User: I have an antibody Fv designed against an HPr family phosphocarrier protein from Eubacteriales.

Target: MYSVEISVNNATGLHARPAAQLVGKAQKFSSKLIIHYNGKQADIKSIISVLAAGIKSGSVVTLEAEGSDEVEAANAIKELIESFTD

Starting design: VH: QVKLQQSGAEFVKAGASVKLSCKTSGYSINNQLIHWVKQSPGQGLEWIGEIIPYDDKTNYNQKFKGKATLTVDKSSSTAYMHLNSLTSEDSAVYYCTSKRARKESWGQGTTVTVSS VL: DIELTQSPLSLPVSLGDQASISCTSSQSLLNRFGRYSLHWYLQKPGQSPKLLIYTASNRASGVPDRFSGSGSGTDFTLKISRVEAADLGIYFCSQSLNNTVTFGGGTKLEIK

Co-folded model of the target and the binder:
């Protein structure tokens, strides 16, 4: 089990296009990947789960990773989310 | 099947330093969390700290700051712990452990004996 | 610092008995993910410690179901429903809340 804090700094948060990019990246890893946000949980391999979480711009979220690639997965997802500029 | 092979016993004089090694195999070191634990005579366990090989970040038990330094050589998949300014209170068995997902592997331990 | 107090320090048993070991924390071990950061280890004679139970109640891979963990908040228990010779050794609880680790003092499970 490994976790990182991630800043959502893009203007629109994790909505349609960023959410699709996030899900596509997350599905490349074998680890279970769960974002915790305001008492909610989002499975970031599911587009419906990510959109339902309603993660807004300016948020700090926690990503939990559990699996054989958990450290690499968590850091790759953090890098992706923090790279969003729109 | 992660295996952790630790370096051999150390017999050192008070005031000296020692560098212990922990070679990992069977799993990518970039997905491991490496911890070091001291077991004192009388069976007490004390956590020394952790190192995350992916980015070399360290987190120490405050008691061991200044005593222990943790490093990793990724090319050899080997973690190291340097202990400085040894005293008889540093005489113990030292373990490295690898934590990943919900699994944990322990090395066989390295005995350090400090003489005056 | 989070202190863990184990009870008893020594637990003599006959093979086939039920055994119960207590671990009490100086503060709640509930983490921000809603799980208790309390773990149990067994160190058999001449061996390194091995993980038995993680997050209070989950058995590690390969651990028989006669081992069970329970508890919440500050009070935790490890139970062994039928002690076998392979279960003898020293049991430690450990906490990992807030990225620091501490261990209990240990409980020696031994034959009467």
């Amino acid at each position: 089990m490994y976790s990182v804090e991630i800043s959502v700094n893009n203007a629109t948060g994790l909505h349609a296009r960023p959410a699709a990019q996030l899900v596509g990246k997350a599905q490349k890893f074998s680890s279970k990947l769960i974002i915790h946000y305001n008492g909610k949980q989002a499975d970031i391999k599911s587009i419906i789960s990510v959109l339902a979480a309603g993660i807004k711009s300016g948020s700090v979220v926690t990503l939990e990773a559990e699996g054989s690639d958990e450290v690499e997965a968590a850091n790759a997802i953090k890098e992706l989310i923090e790279s969003f500029t729109d | 099947q992660v295996k952790l092979q630790q370096s051999g016993a150390e017999f050192v004089k008070a005031g000296a330093s020692v560098k212990l090694s922990c070679k990992t195999s069977g799993y990518s070191i970039n997905n491991q969390l490496i911890h070091w634990v001291k077991q004192s005579p009388g069976q007490g366990l004390e956590w020394i700290g952790e190192i995350i090989p992916y980015d070399d970040k360290t987190n120490y038990n405050q008691k061991f700051k200044g005593k222990a330094t943790l490093t990793v050589d990724k090319s050899s998949s080997t973690a190291y712990m340097h202990l400085n300014s040894l005293t008889s209170e540093d005489s113990a068995v030292y373990y490295c452990t690898s934590k990943r997902a919900r699994k944990e592997s322990w090395g066989q331990g390295t005995t350090v004996t400090v003489s005056s | 610092d989070i202190e863990l107090t184990q009870s008893p320090l020594s637990l003599p048993v006959s093979l086939g008995d039920q055994a119960s070991i207590s671990c009490t924390s100086s503060q709640s071990l509930l983490n921000r993910f809603g799980r208790y950061s309390l773990h149990w280890y067994l160190q058999k004679p001449g061996q390194s410690p091995k993980l038995l139970i993680y997050t209070a109640s989950n058995r590690a891979s390969g651990v028989p179901d006669r081992f069970s963990g329970s508890g919440s908040g500050t009070d935790f228990t490890l139970k062994i429903s039928r002690v076998e010779a392979a279960d003898l050794g020293i049991y430690f609880c450990s906490q990992s809340l807030n990225n620091t680790v501490t261990f209990g003092g240990g409980t020696k499970l031994e034959i009467k």

How does it sit?

Reply: The structures and binding changes here all come from computation, not laboratory measurement. Numbering is sequential along each chain.

The Fv covers an acidic face of the target. VH CDR-H1 and CDR-H2 lie around target S68 and the helix bearing V71, E72 and N75, with VH L33 against target Y2. CDR-H3 reaches target M1, E66, G67 and E70. VL CDR-L1 rests on the strands, where VL R32 and R35 form salt bridges with target E5 and E64.

User: What happens with VH N30T, VH A101Y and VL F33I together?

Reply: VH N30 leans on target E72. VH A101 touches target G67 and makes backbone hydrogen bonds with M1 and E70. VL F33 covers target S3, H36, T62 and E64.

Predicted affinity is higher, and this becomes the best design so far. T30 adds a hydrogen bond to target E72, Y101 trades the backbone bonds for contact along E66, G67, S68 and E70, and I33 keeps H36, T62 and E64. The new bond and broader coverage may both help, but no single replacement can be credited.

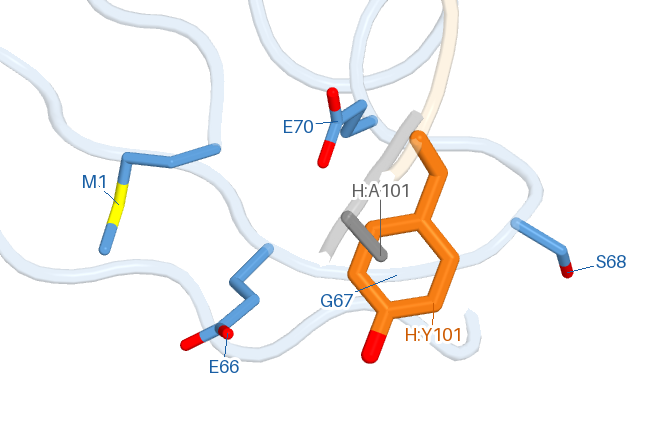
VH A101Y beside target M1, E66, G67, S68 and E70, with the old side chain gray, the new one orange and the target blue. Dashes in these pictures mark polar contacts in a single prediction; the text follows the consensus of the predictions, so the two can differ.

User: What about VH T30I?

Reply: T30 both touches and hydrogen-bonds to target E72. The candidate scores below the best design so far. Isoleucine still meets E72 but has no hydroxyl to offer the carboxylate, which probably explains the drop.

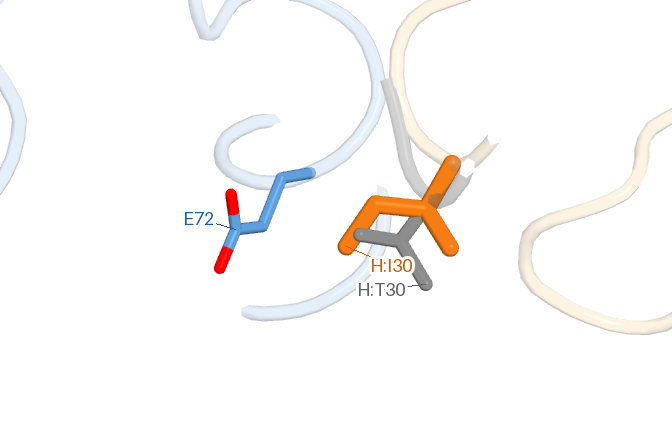
VH T30I next to target E72.

User: And VH T30D with VH I52N?

Reply: T30 bonds to target E72, while I52 in CDR-H2 only grazes Y2, V71 and N75. Predicted affinity is much lower, and the Fv cannot be placed reliably. Aspartate might repel E72, and asparagine removes a nonpolar surface, but their effects cannot be separated.

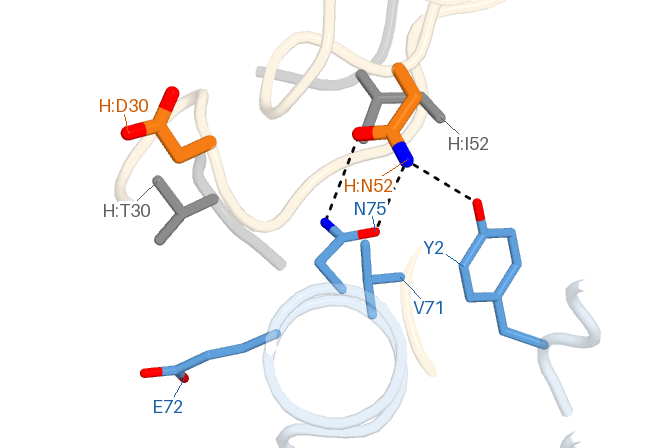
VH I52N and T30D with target Y2, V71, E72 and N75.

User: Suppose we combine VH L33F, VL R32M and VL I33F.

Reply: VH L33 sits against target Y2 and V71, VL R32 pairs with E5, and VL I33 covers H36, T62 and E64. The combination is predicted to be severely damaging and gives no trustworthy binding mode. Crowding by the rings or removal of the charge could be responsible.

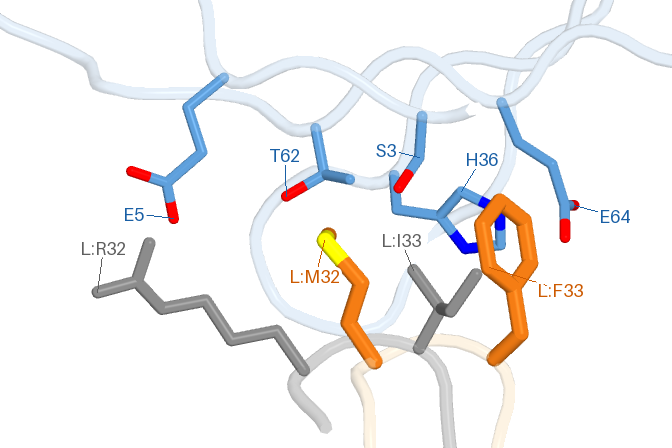
VL I33F and R32M, laid onto the earlier design's pose, with target S3, E5, H36, T62 and E64.

User: How does VL R35V fare?

Reply: R35 touches target M1 and forms a salt bridge with E64. The replacement is predicted to be tolerated, with no clear gain, so R35 stays. Valine only brushes M1, while VL I33 picks up contact there. The salt bridge appears dispensable, perhaps because water competes well for such charges.

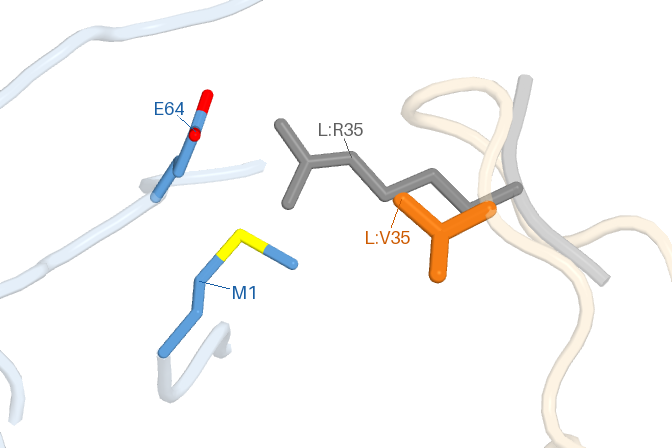
VL R35V near target M1 and E64.

User: What do VH R100K and VL R32N do?

Reply: VH R100 makes glancing contact with target E70, and VL R32 has its salt bridge to E5. Predicted affinity decreases sharply. K100 skims target S68 and E70, N32 hydrogen-bonds to E5 and T62, and VH N31 loses a bond to E72. Neutral hydrogen bonds may be a poor substitute for the charge pair, though R100K could also contribute.

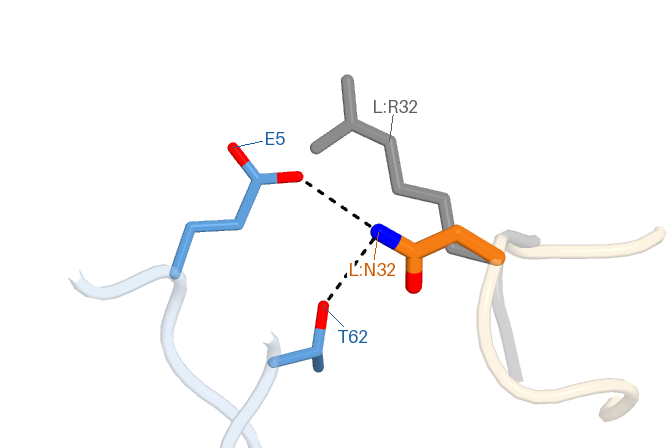
VL R32N with target E5 and T62.

User: And VH Y27L?

Reply: Y27 in CDR-H1 hydrogen-bonds to the backbone of target S68. Predicted affinity is essentially unchanged, and Y27 is kept. Leucine makes no lasting contact, but VH N31 takes up a bond to the S68 backbone while giving up one to E72. That rearrangement may compensate.

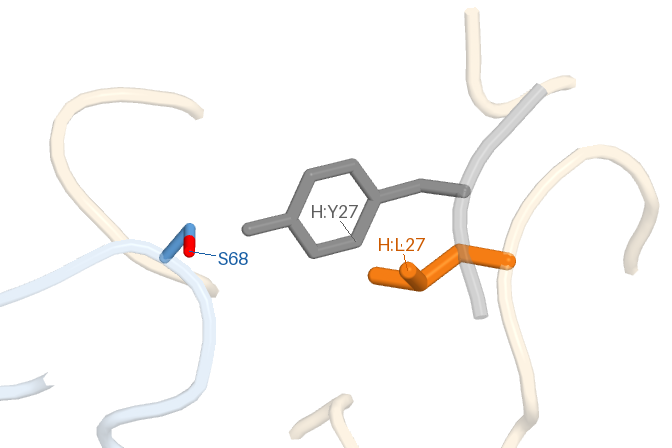
VH Y27L near target S68.

User: What about VH L33F alone?

Reply: L33 nestles against target Y2 and V71. Phenylalanine is predicted to weaken binding greatly, leaving the Fv's placement uncertain. The site probably lacks room for a rigid ring. This replacement alone could account for the drop in the earlier candidate containing it.

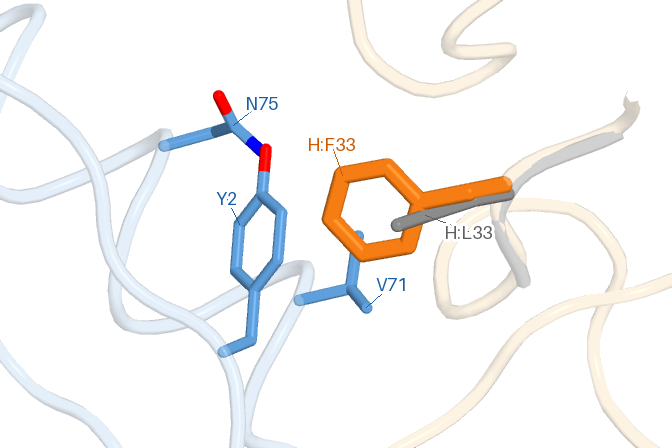
VH L33F, laid onto the earlier design's pose, with target Y2, V71 and N75.

User: What does VH D55N do?

Reply: D55 in CDR-H2 has no consistent contact with the target. Predicted affinity increases, making this the best design so far. N55 comes lightly against target N75 and E79. The likely benefit is removing a negative charge near E79 while keeping almost the same shape.

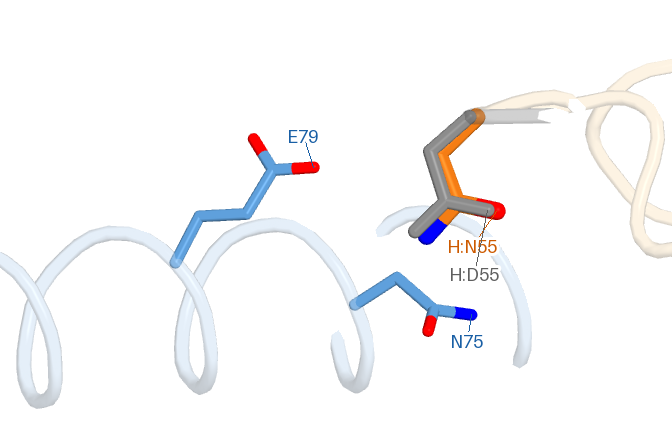
VH D55N near target N75 and E79.

User: And VH N31Q?

Reply: N31 touches target D69 and E72, hydrogen-bonding to both the backbone and side chain of E72. The candidate scores level with the best design so far and is not adopted. Q31 keeps the side-chain bond but loses the backbone bond and D69, while VH N55 gains a bond to E79. These changes may roughly cancel.

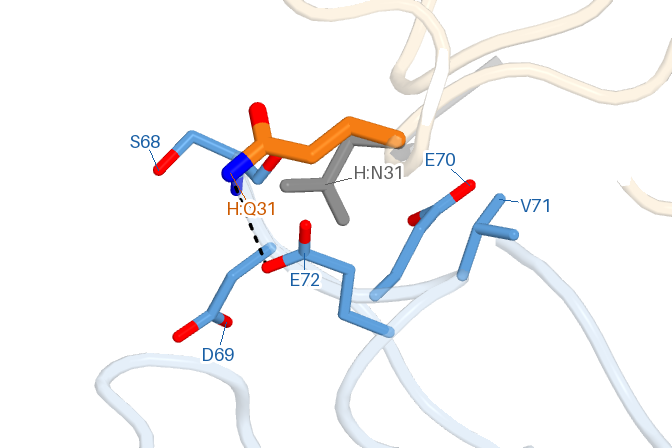
VH N31Q alongside target S68, D69, E70, V71 and E72.

User: What if VH N31Q comes with VH K103E?

Reply: N31 has those same contacts with target D69 and E72, and K103 in CDR-H3 has no stable ones. The pair is predicted to be advantageous, and both carry forward into the best design so far.

Q31 now only grazes target S68, V71 and E72, and E103 stays clear of the target. VH I52 settles against N75, VH N55 bonds to E79, and VH Y27 loses its bond to S68. Since N31Q alone is neutral, K103E seems to matter, by itself or in combination. Its contacts do not explain why.

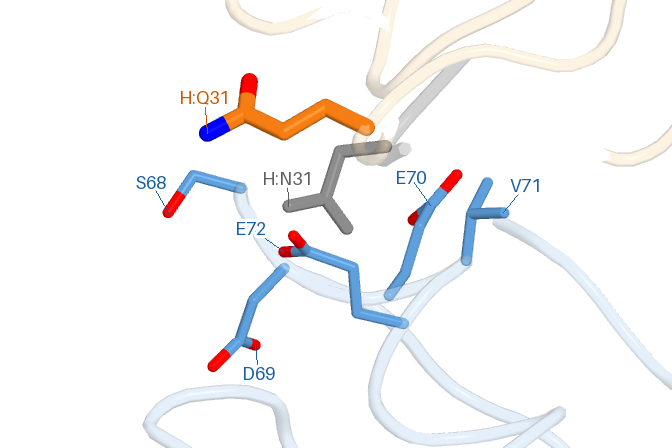
VH N31Q with target S68, D69, E70, V71 and E72.

User: How about VH Y54W, VH Y101V and VL R35K?

Reply: VH Y54 lies on target E72, N75 and A76, VH Y101 spans E66, G67, S68 and E70, and VL R35 meets M1 and E64. This candidate scores far below the best design so far.

W54 extends to target E79, V101 makes backbone bonds with M1 and E70, and K35 hardly reaches M1 or E64. With VL R35V tolerated earlier, the VH replacements are likelier causes, particularly the lost coverage at 101.

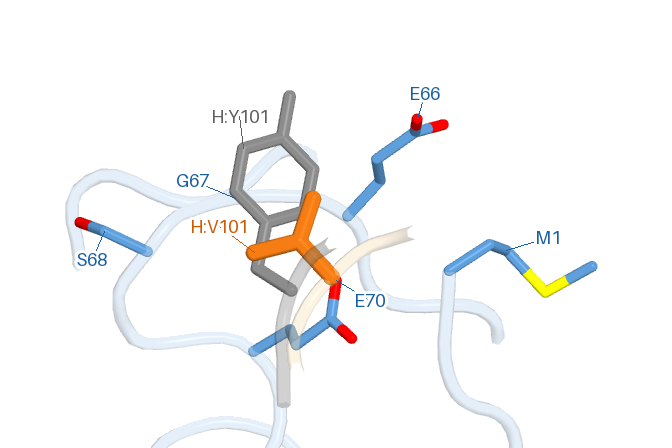
VH Y101V with target M1, E66, G67, S68 and E70.

User: And VH I52Y?

Reply: I52 rests against target N75. Predicted affinity is far lower. Tyrosine still touches N75, but other contacts loosen: VH T30 with target E72, VH L33 with V71, and VH Y54 with N75. The larger ring probably props its neighbours away from the helix.

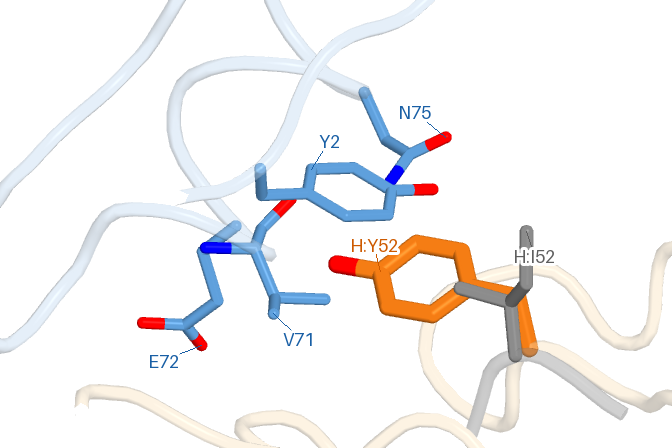
VH I52Y with target Y2, V71, E72 and N75.

User: What happens with VH Y101L?

Reply: Y101 covers target E66, G67, S68 and E70. Leucine is predicted to weaken binding. It keeps G67 and makes backbone bonds with M1 and E70, and VH R102 forms a salt bridge with E66, but VH T30 loses its bond to E72. The new polar contacts apparently cannot replace tyrosine's broad surface.

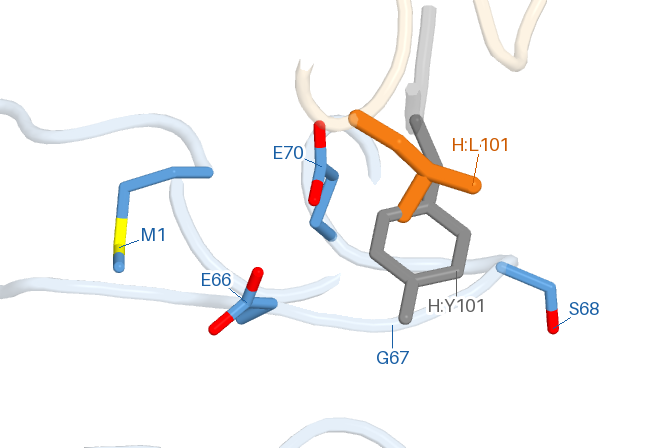
VH Y101L with target M1, E66, G67, S68 and E70.

User: What about VH T30R with VH R100E?

Reply: T30 hydrogen-bonds to target E72, and R100 skims S68 and E70. Predicted affinity decreases steeply. R30 forms a salt bridge with E72, E100 sits marginally against E70, and VH I52 leaves N75. Repulsion from E70 or arginine's bulk at 30 may outweigh the new bridge.

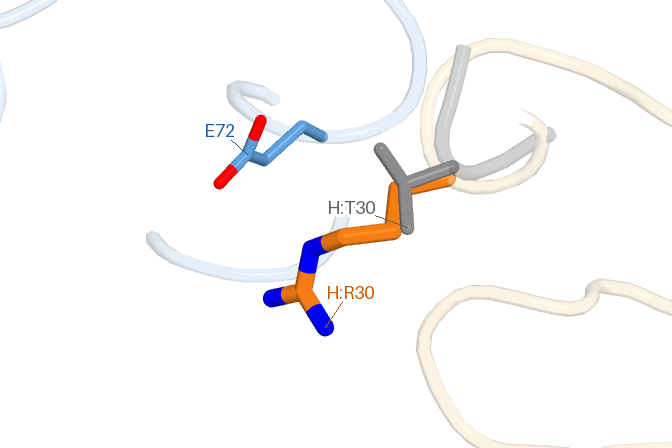
VH T30R next to target E72.

User: And VH T30P, VH Y101K and VL R32Y together?

Reply: VH T30 bonds to target E72, VH Y101 lies along E66 to E70, and VL R32 pairs with E5. The set is predicted to be highly damaging, and no dependable complex emerges. It removes a hydroxyl, an aromatic face and a charge pair at once, so the cause is unresolved.

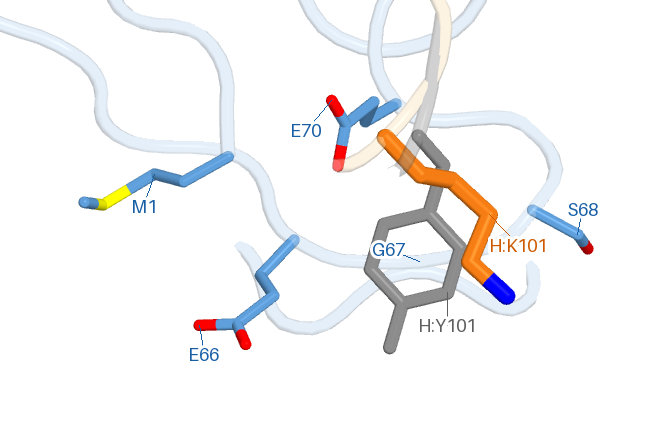
VH Y101K with target M1, E66, G67, S68 and E70.

User: How does VH L33G fare?

Reply: L33 contacts target Y2 and V71. Predicted affinity is lower. Glycine makes no persistent contact, and VH I52 loses N75, suggesting an unfilled gap. Taken with L33F, this points to a site that needs a side chain of intermediate size.

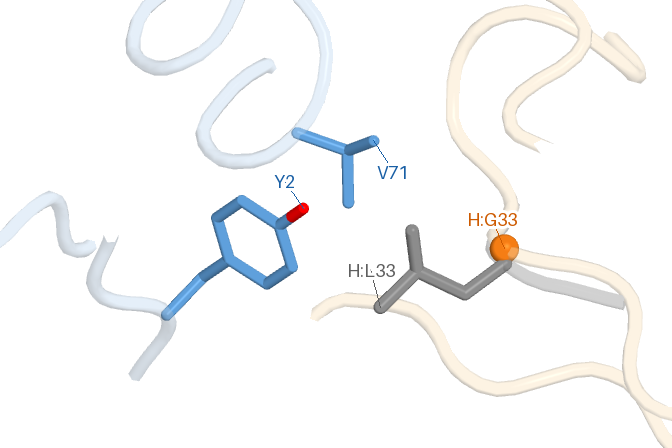
VH L33G near target Y2 and V71.

User: Which design comes out best overall?

Reply: The one carrying VH N30T, N31Q, D55N, A101Y and K103E with VL F33I. Its predicted affinity is much higher than the starting design's, and its interface is modelled with confidence.

Final design: VH: QVKLQQSGAEFVKAGASVKLSCKTSGYSITQQLIHWVKQSPGQGLEWIGEIIPYNDKTNYNQKFKGKATLTVDKSSSTAYMHLNSLTSEDSAVYYCTSKRYREESWGQGTTVTVSS VL: DIELTQSPLSLPVSLGDQASISCTSSQSLLNRIGRYSLHWYLQKPGQSPKLLIYTASNRASGVPDRFSGSGSGTDFTLKISRVEAADLGIYFCSQSLNNTVTFGGGTKLEIK

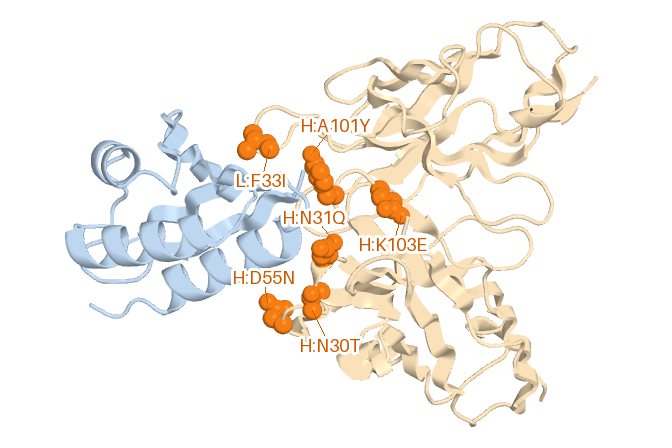
The whole final complex, with the target pale blue, the binder pale orange and side chains that differ from the start as orange spheres.

User: So what does this target want from a binder?

Reply: The predictions favor a close fit along the target's helix: a medium aliphatic residue at VH 33 against Y2 and V71, isoleucine at VH 52 beside N75, and a small hydrogen-bond donor at VH 30 for E72. They also favor a neutral amide at VH 55 near E79 and tyrosine at VH 101 across E66 to E70.

VH Y54 on the helix, VL I33 on the strands and VL R32 paired with target E5 complete the interface, though they change only in combinations, so their individual worth is less certain. VH 27, VH 31 and VL 35 each tolerate the alternative tried alone.

The predictions argue against rings at VH 33 or 52, glycine at VH 33, smaller side chains at VH 101 and losing the donor at VH 30. Acidic residues directly facing the target's glutamates also look unfavorable, although the retained VH E103 suggests they are acceptable away from the contact surface.